# Side-chain choices in a minibinder for a C2 domain-containing protein

The target is a C2 domain-containing protein from Pentapetalae.

Target sequence: MMLGLVKIRVHKGINLPLKDIFHSDPYVVLTMGDQKVKTSCKKNNCNPVWDDELTLALKYPNVQIGLTVYDKDTFSKDDKIGEAKIDIKPYLKALEMSYHQDLPNGVKVDKVHPNSDNCLAKESCIIWENGKLIQDMTLKLQNVECGEVKLQIEVIPKILSEDAFYIA

Starting binder: SKSELEKNIETYMKAFQRLEGLGIDIDAIFAEDITEEEAEVQKEKAEKVLKEEELTEAEREILEELLSTLEDKLEEFEKENQ

Here is the predicted structure of the unmutated complex.
């Protein structure tokens, strides 16, 4: 049974560590359990702007989303450029805590700091915007010399629990 | 009285219920073992609903996300058949 939809707008890559910029067509893959969704490719660009909105089914409240940047290769297997993790638990907690509140447009509900357990490159704010709770993230690609990905998260709940079970 | 967030969440919850009532099997769309035939059936249903039903903004938003998911899965099946 699905708990809701996680909408992730994958905005852009920043200074991606591409092997050959003249033949590099980067794209992003998001994974959650057995689910896999991907952006379009952007030709010859180490600073691609995708602006693709990808959707994953939230099946369990304590879930981790994987992010991998690939370089498309027409004639062989695509090269993995870098990876990161997306932690939606702070968003879900903010959603639960904000549920009964009338919030002013643009208010910051919470902030998530870079730490050893996440891939954040900078502070990530969870903001009340136009009747929705959104979280912007800049993720630092792991195990590579450089590269970041900017994205935005929104969760559309299908089932809402009054207990922290769905959000813990 | 209900907050703006509560109202928005309820709107989406009702939209999910309506789409399921129109015959869209949302759990099947996201199932790991969805078959190509099942994906084609759900895509046809979703396209029909999108074309023929009067939808709220929330219903349309969800339905378009489901369609995008189905289109991606069917594209993956096409690659396997080549």

All structures and binding changes here are computational predictions, not measurements.

## The start of helix 1

Problem: What does E4D do at the beginning of the binder's first helix?

Solution: It is predicted to be neutral, so the starting design remains the baseline. E4 rests against target W128. The shorter aspartate instead makes a backbone hydrogen bond with target D102, but the closeness of their negative charges may cancel any benefit.

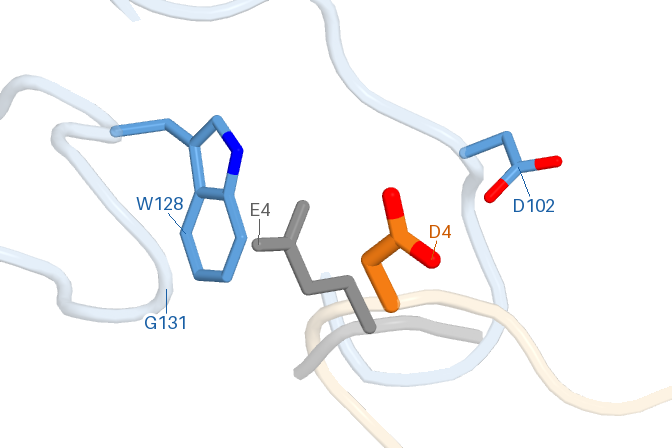
E4D beside target D102, W128 and G131, with the old side chain gray, the new one orange and target residues blue. The close-ups each come from a single predicted structure, whose polar contacts are dashed; the description keeps to bonds found in a majority of the models.

Problem: What if E6Q removes a charge nearby?

Solution: Predicted affinity rises, and E6Q joins the baseline. Glutamine keeps the contact with target Y99 but leaves target H100, while binder E10 gains a hydrogen bond to Y99. A neutral amide may suit this aromatic neighbor better than a carboxylate.

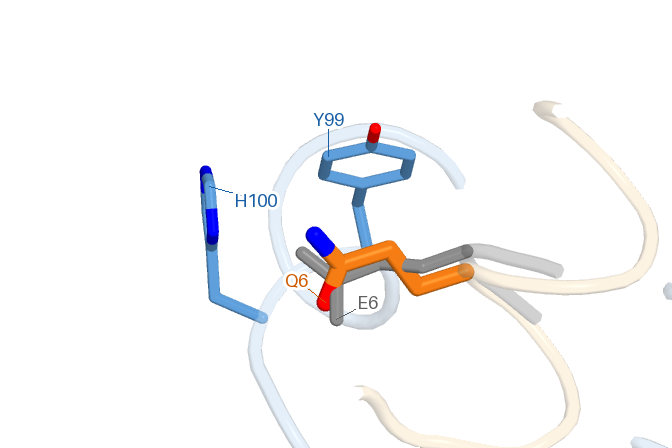
E6Q with target Y99 and H100.

## Along helix 4

Problem: Does E76A matter in the binder's fourth helix?

Solution: The calculation is indifferent, and E76 stays. Glutamate only grazes target K38 in this baseline, and alanine makes no lasting contact, so there seems little to lose.

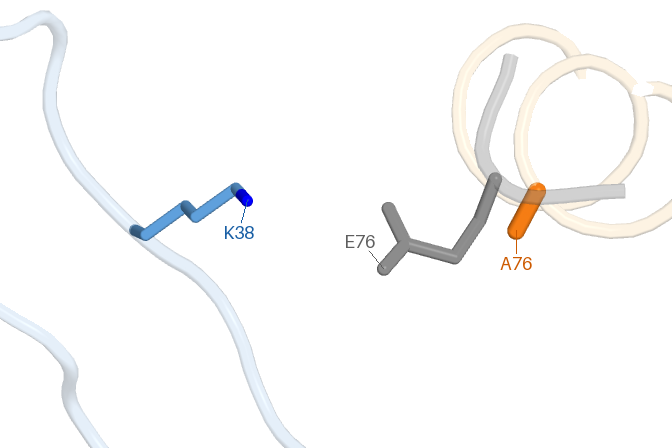
E76A near target K38.

Problem: How does T69S, the removal of a methyl group, fare?

Solution: It gives a predicted gain and is carried forward. Threonine just brushes target T55, and serine has no stable partner on the target. The contacts do not explain the improvement.

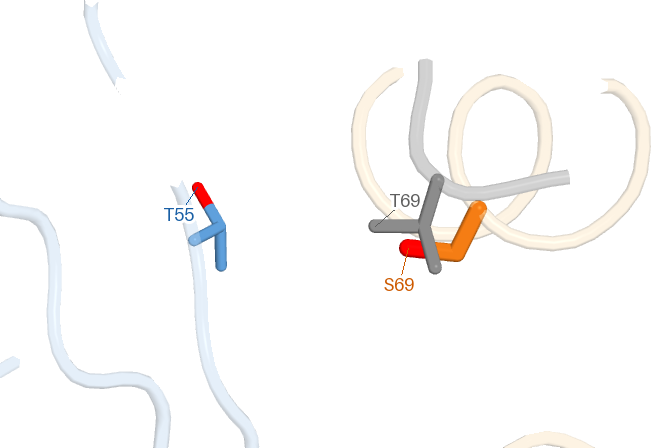
T69S near target T55.

Problem: One turn away, what follows from E65V?

Solution: The substitution is predicted to weaken binding and is dropped. Valine still lies against target T55 but cannot reproduce glutamate's hydrogen bond to it, and binder E10 loses its hold on target Y99. This position may need a polar side chain.

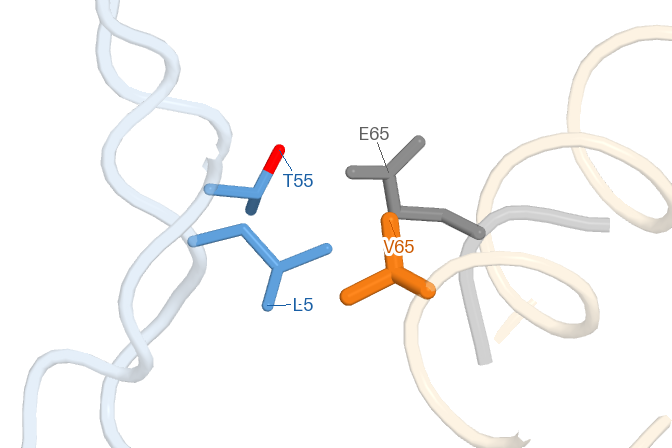
E65V with target L5 and T55.

## The faces of helices 1 and 2

Problem: Back on the binder's first helix, what is the effect of L5A?

Solution: It is favored by the calculation and enters the baseline. Alanine touches target S98 and W128 just as leucine does. Meanwhile binder I9 reaches W128, and binder S3 and Y12 gain hydrogen bonds to target Q101 and K132, respectively. A smaller side chain plausibly lets the helix settle more closely.

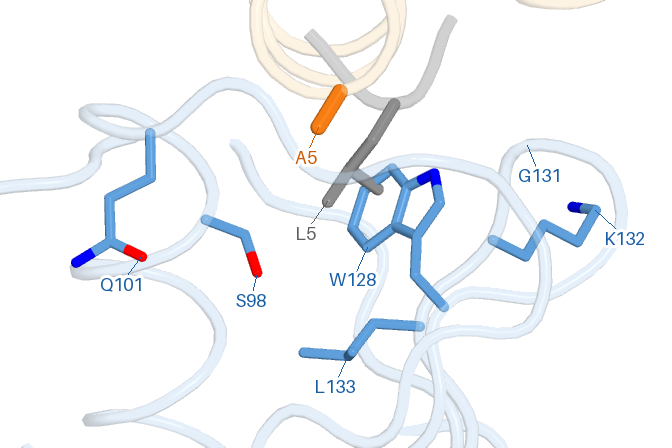
Binder L5A among target S98, Q101, W128 and K132.

Problem: What happens with I26K in helix 2?

Solution: The predicted loss is large, and I26 is retained. Isoleucine sits against target M2, whereas the lysine candidate cannot be placed reliably on the target. A likely cause is that a charge disrupts this hydrophobic pairing.

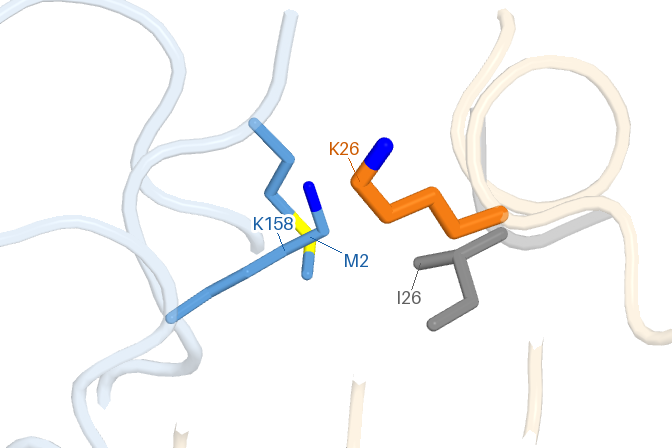
I26K overlaid on the baseline pose, with target M2 and K158.

Problem: How does helix 1 respond to Y12I?

Solution: Predicted affinity hardly moves, so Y12 remains. Isoleucine preserves the packing against target I156 and P157 but gives up the hydrogen bond to target K132, and binder E61 loses its salt bridges. Hydrophobic contact appears to matter more here than the tyrosine hydroxyl.

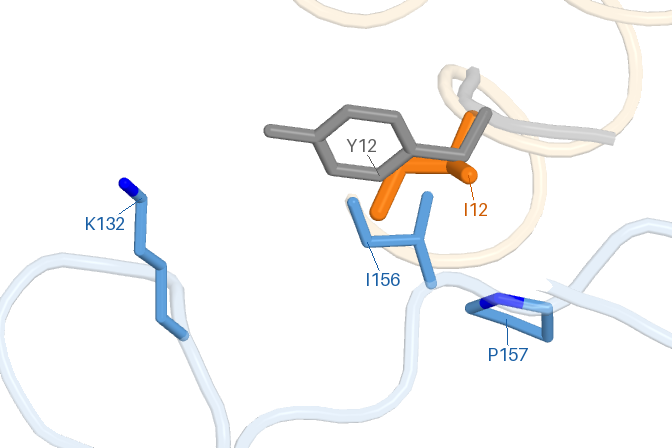
Y12I with target K132, I156 and P157.

Problem: What does reversing a charge with E4R do?

Solution: The predicted effect is neutral, leaving the baseline unchanged. By now E4 has no persistent target contact, and arginine only skims target N105. Together with E4D, this suggests a tolerant position at the rim.

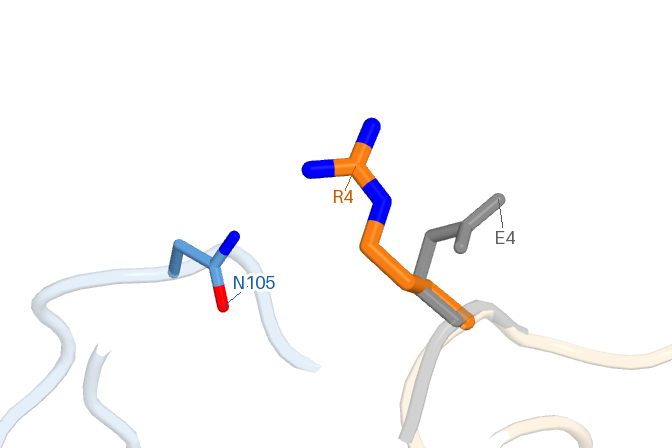
E4R near target N105.

Problem: Where does A5Y+N8T leave helix 1?

Solution: The pair is strongly disfavored by the calculation and is set aside. Tyrosine adds contacts with target L95 and Y99, including a hydrogen bond to the L95 backbone, but binder I9 loses target L95 and W128. Threonine also lacks the hydrogen bond that N8 makes to the backbone of target G131. The bulky ring may crowd out I9, although either substitution could be responsible.

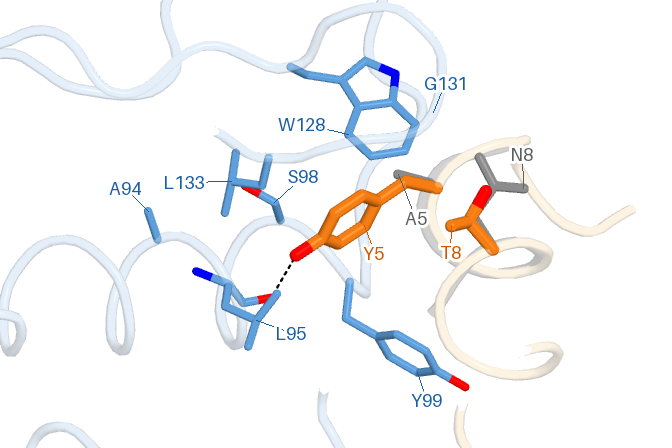
A5Y+N8T among target L95, S98, Y99, W128 and G131.

Problem: What comes of F16I+I34F, in helix 1 and a binder loop?

Solution: This candidate is predicted to strengthen binding, and both substitutions are kept. I16 retains target M2, I156 and K158 while releasing target L5 and P157, and binder M13 now reaches target P157 and L160. Position 34 has no steady contact with the target before or after. Repacking around the smaller residue 16 may help, but neither substitution is tested alone.

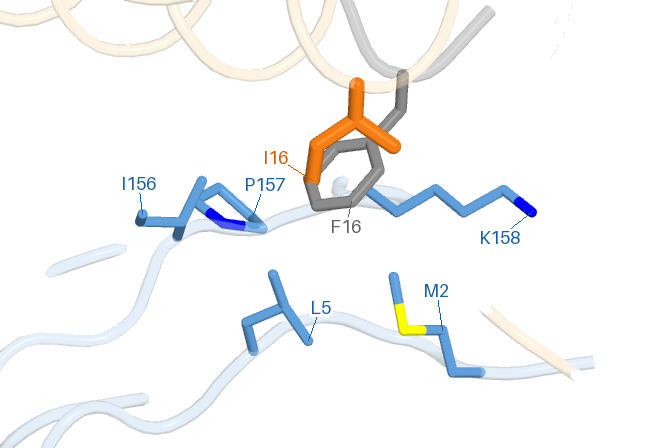
F16I among target M2, L5, I156, P157 and K158.

Problem: From there, how does I16V+F30T fare?

Solution: Predicted affinity falls sharply, and the baseline stands. No dependable bound arrangement emerges for this candidate. In the baseline, F30 of helix 2 covers target L5, T55, L56 and A57, while I16 meets target M2, I156 and K158. Shrinking both probably removes too much nonpolar surface.

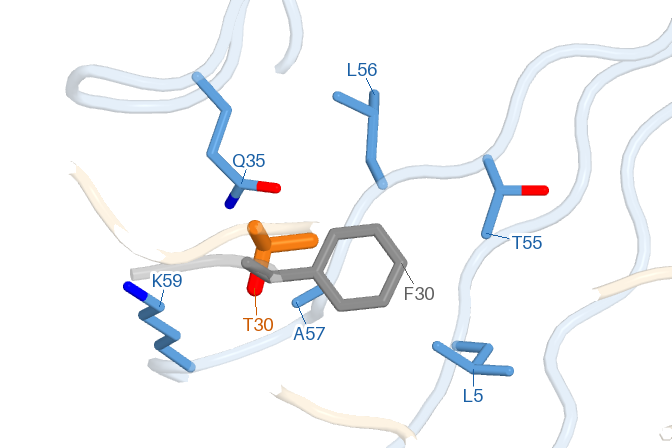
F30T with target L5, T55, L56, A57 and K59.

Problem: What does I9K do in helix 1?

Solution: It is predicted to be deleterious, so I9 stays. Isoleucine nestles among target L95, S98, Y99 and W128. Lysine keeps only Y99 of these, turning toward target P157 and L160 and hydrogen bonding to the L160 backbone. That bond apparently cannot repay leaving a largely hydrophobic pocket, especially as binder E10 also loses Y99.

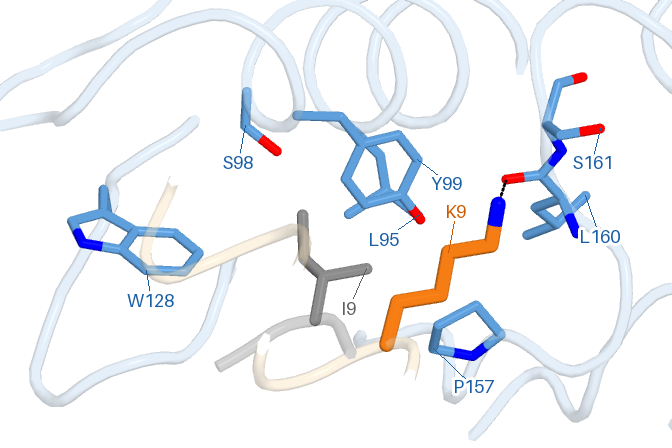
I9K with target L95, S98, Y99, W128, P157 and L160.

## The target strand from T55 to A57

Problem: What is the result of F30I+E76D, in binder helices 2 and 4?

Solution: A large predicted loss rules out the pair. Isoleucine still touches target T55, L56 and A57, but loses target L5 and the backbone hydrogen bond with target K59. E76 has a salt bridge to target K38 in this baseline, and aspartate preserves it. Suspicion therefore falls on the missing ring, though its effect is not isolated.

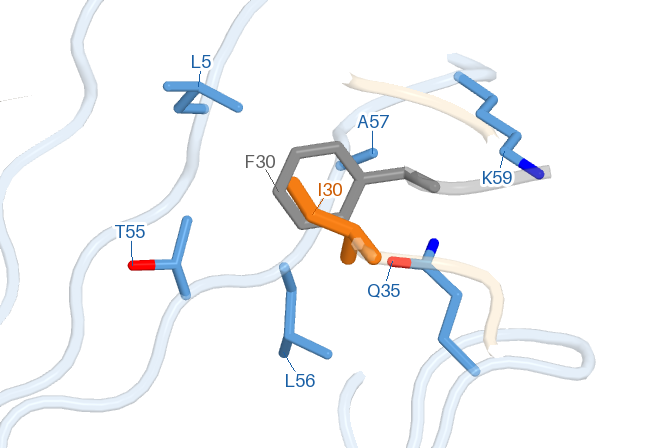
F30I with target L5, T55, L56, A57 and K59.

Problem: How does an aromatic ring in helix 4, E65F, work out?

Solution: Binding is predicted to weaken greatly, and E65 is kept. Glutamate now lies against target K7, close to the like charge of target E53. Phenylalanine instead contacts target L5, T55, L56 and A57, the patch that binder F30 occupies in the baseline. The binder shifts, and its I9 loses target L95 and S98. The new ring may compete for that patch and pull the interface out of register.

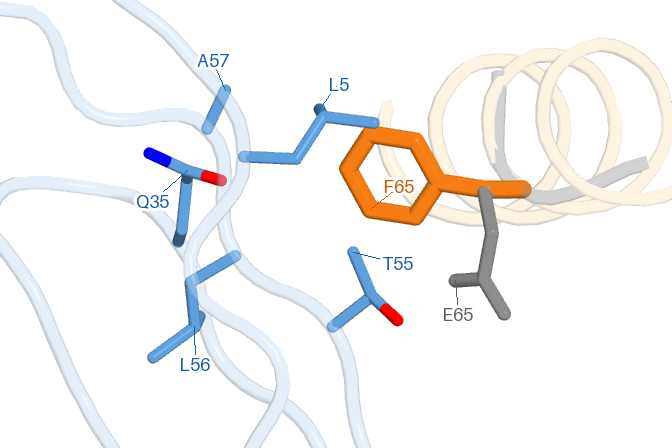
E65F with the old binder overlaid on the new pose, beside target L5, T55, L56 and A57.

Problem: What about Y12Q+F30D, in helices 1 and 2?

Solution: The calculation heavily disfavors this candidate, and it is not adopted. Its position on the target is too uncertain to assign contacts. The substitutions remove the Y12 ring from target I156 and put a charge where F30 covers a mostly nonpolar surface. Burying a carboxylate there would probably be costly, but the glutamine may contribute too.

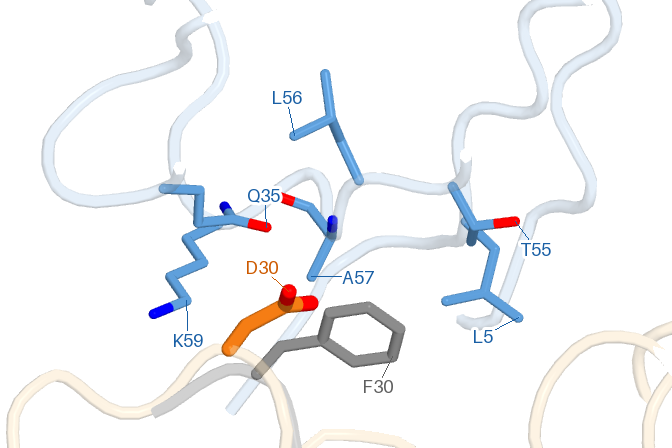
F30D overlaid on the baseline pose, with target L5, T55, L56, A57 and K59.

## The whole interface

The best design carries L5A+E6Q+F16I+I34F+T69S. It shows a large predicted gain over the start, and its interface is modelled with confidence.

Final binder: SKSEAQKNIETYMKAIQRLEGLGIDIDAIFAEDFTEEEAEVQKEKAEKVLKEEELTEAEREILEELLSSLEDKLEEFEKENQ

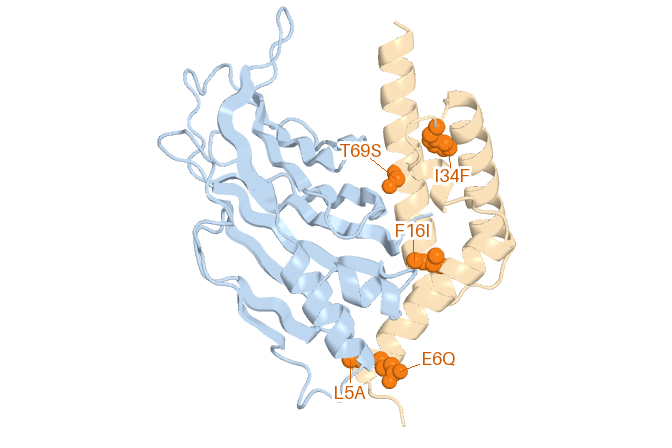
The final complex, with the target pale blue, the binder pale orange and side chains that differ from the start as orange spheres.

The predictions favor hydrophobic anchors on the binder: I9 between target L95, Y99 and W128, I26 against target M2, and F30 over target L5 and T55 to A57. Every candidate replacing F30 suffers a large predicted loss, although each carries a second substitution. Near target I156, tyrosine or isoleucine serves at binder position 12, and isoleucine at 16 is favored in combination with F34.

Around these anchors, the calculation prefers a small residue at binder position 5, a neutral amide at 6, serine at 69, and glutamate over valine or phenylalanine at 65. Position 4 tolerates either charge. The predictions argue against charging or shrinking the anchors, and against bulky additions that win local contacts while loosening the packing of I9.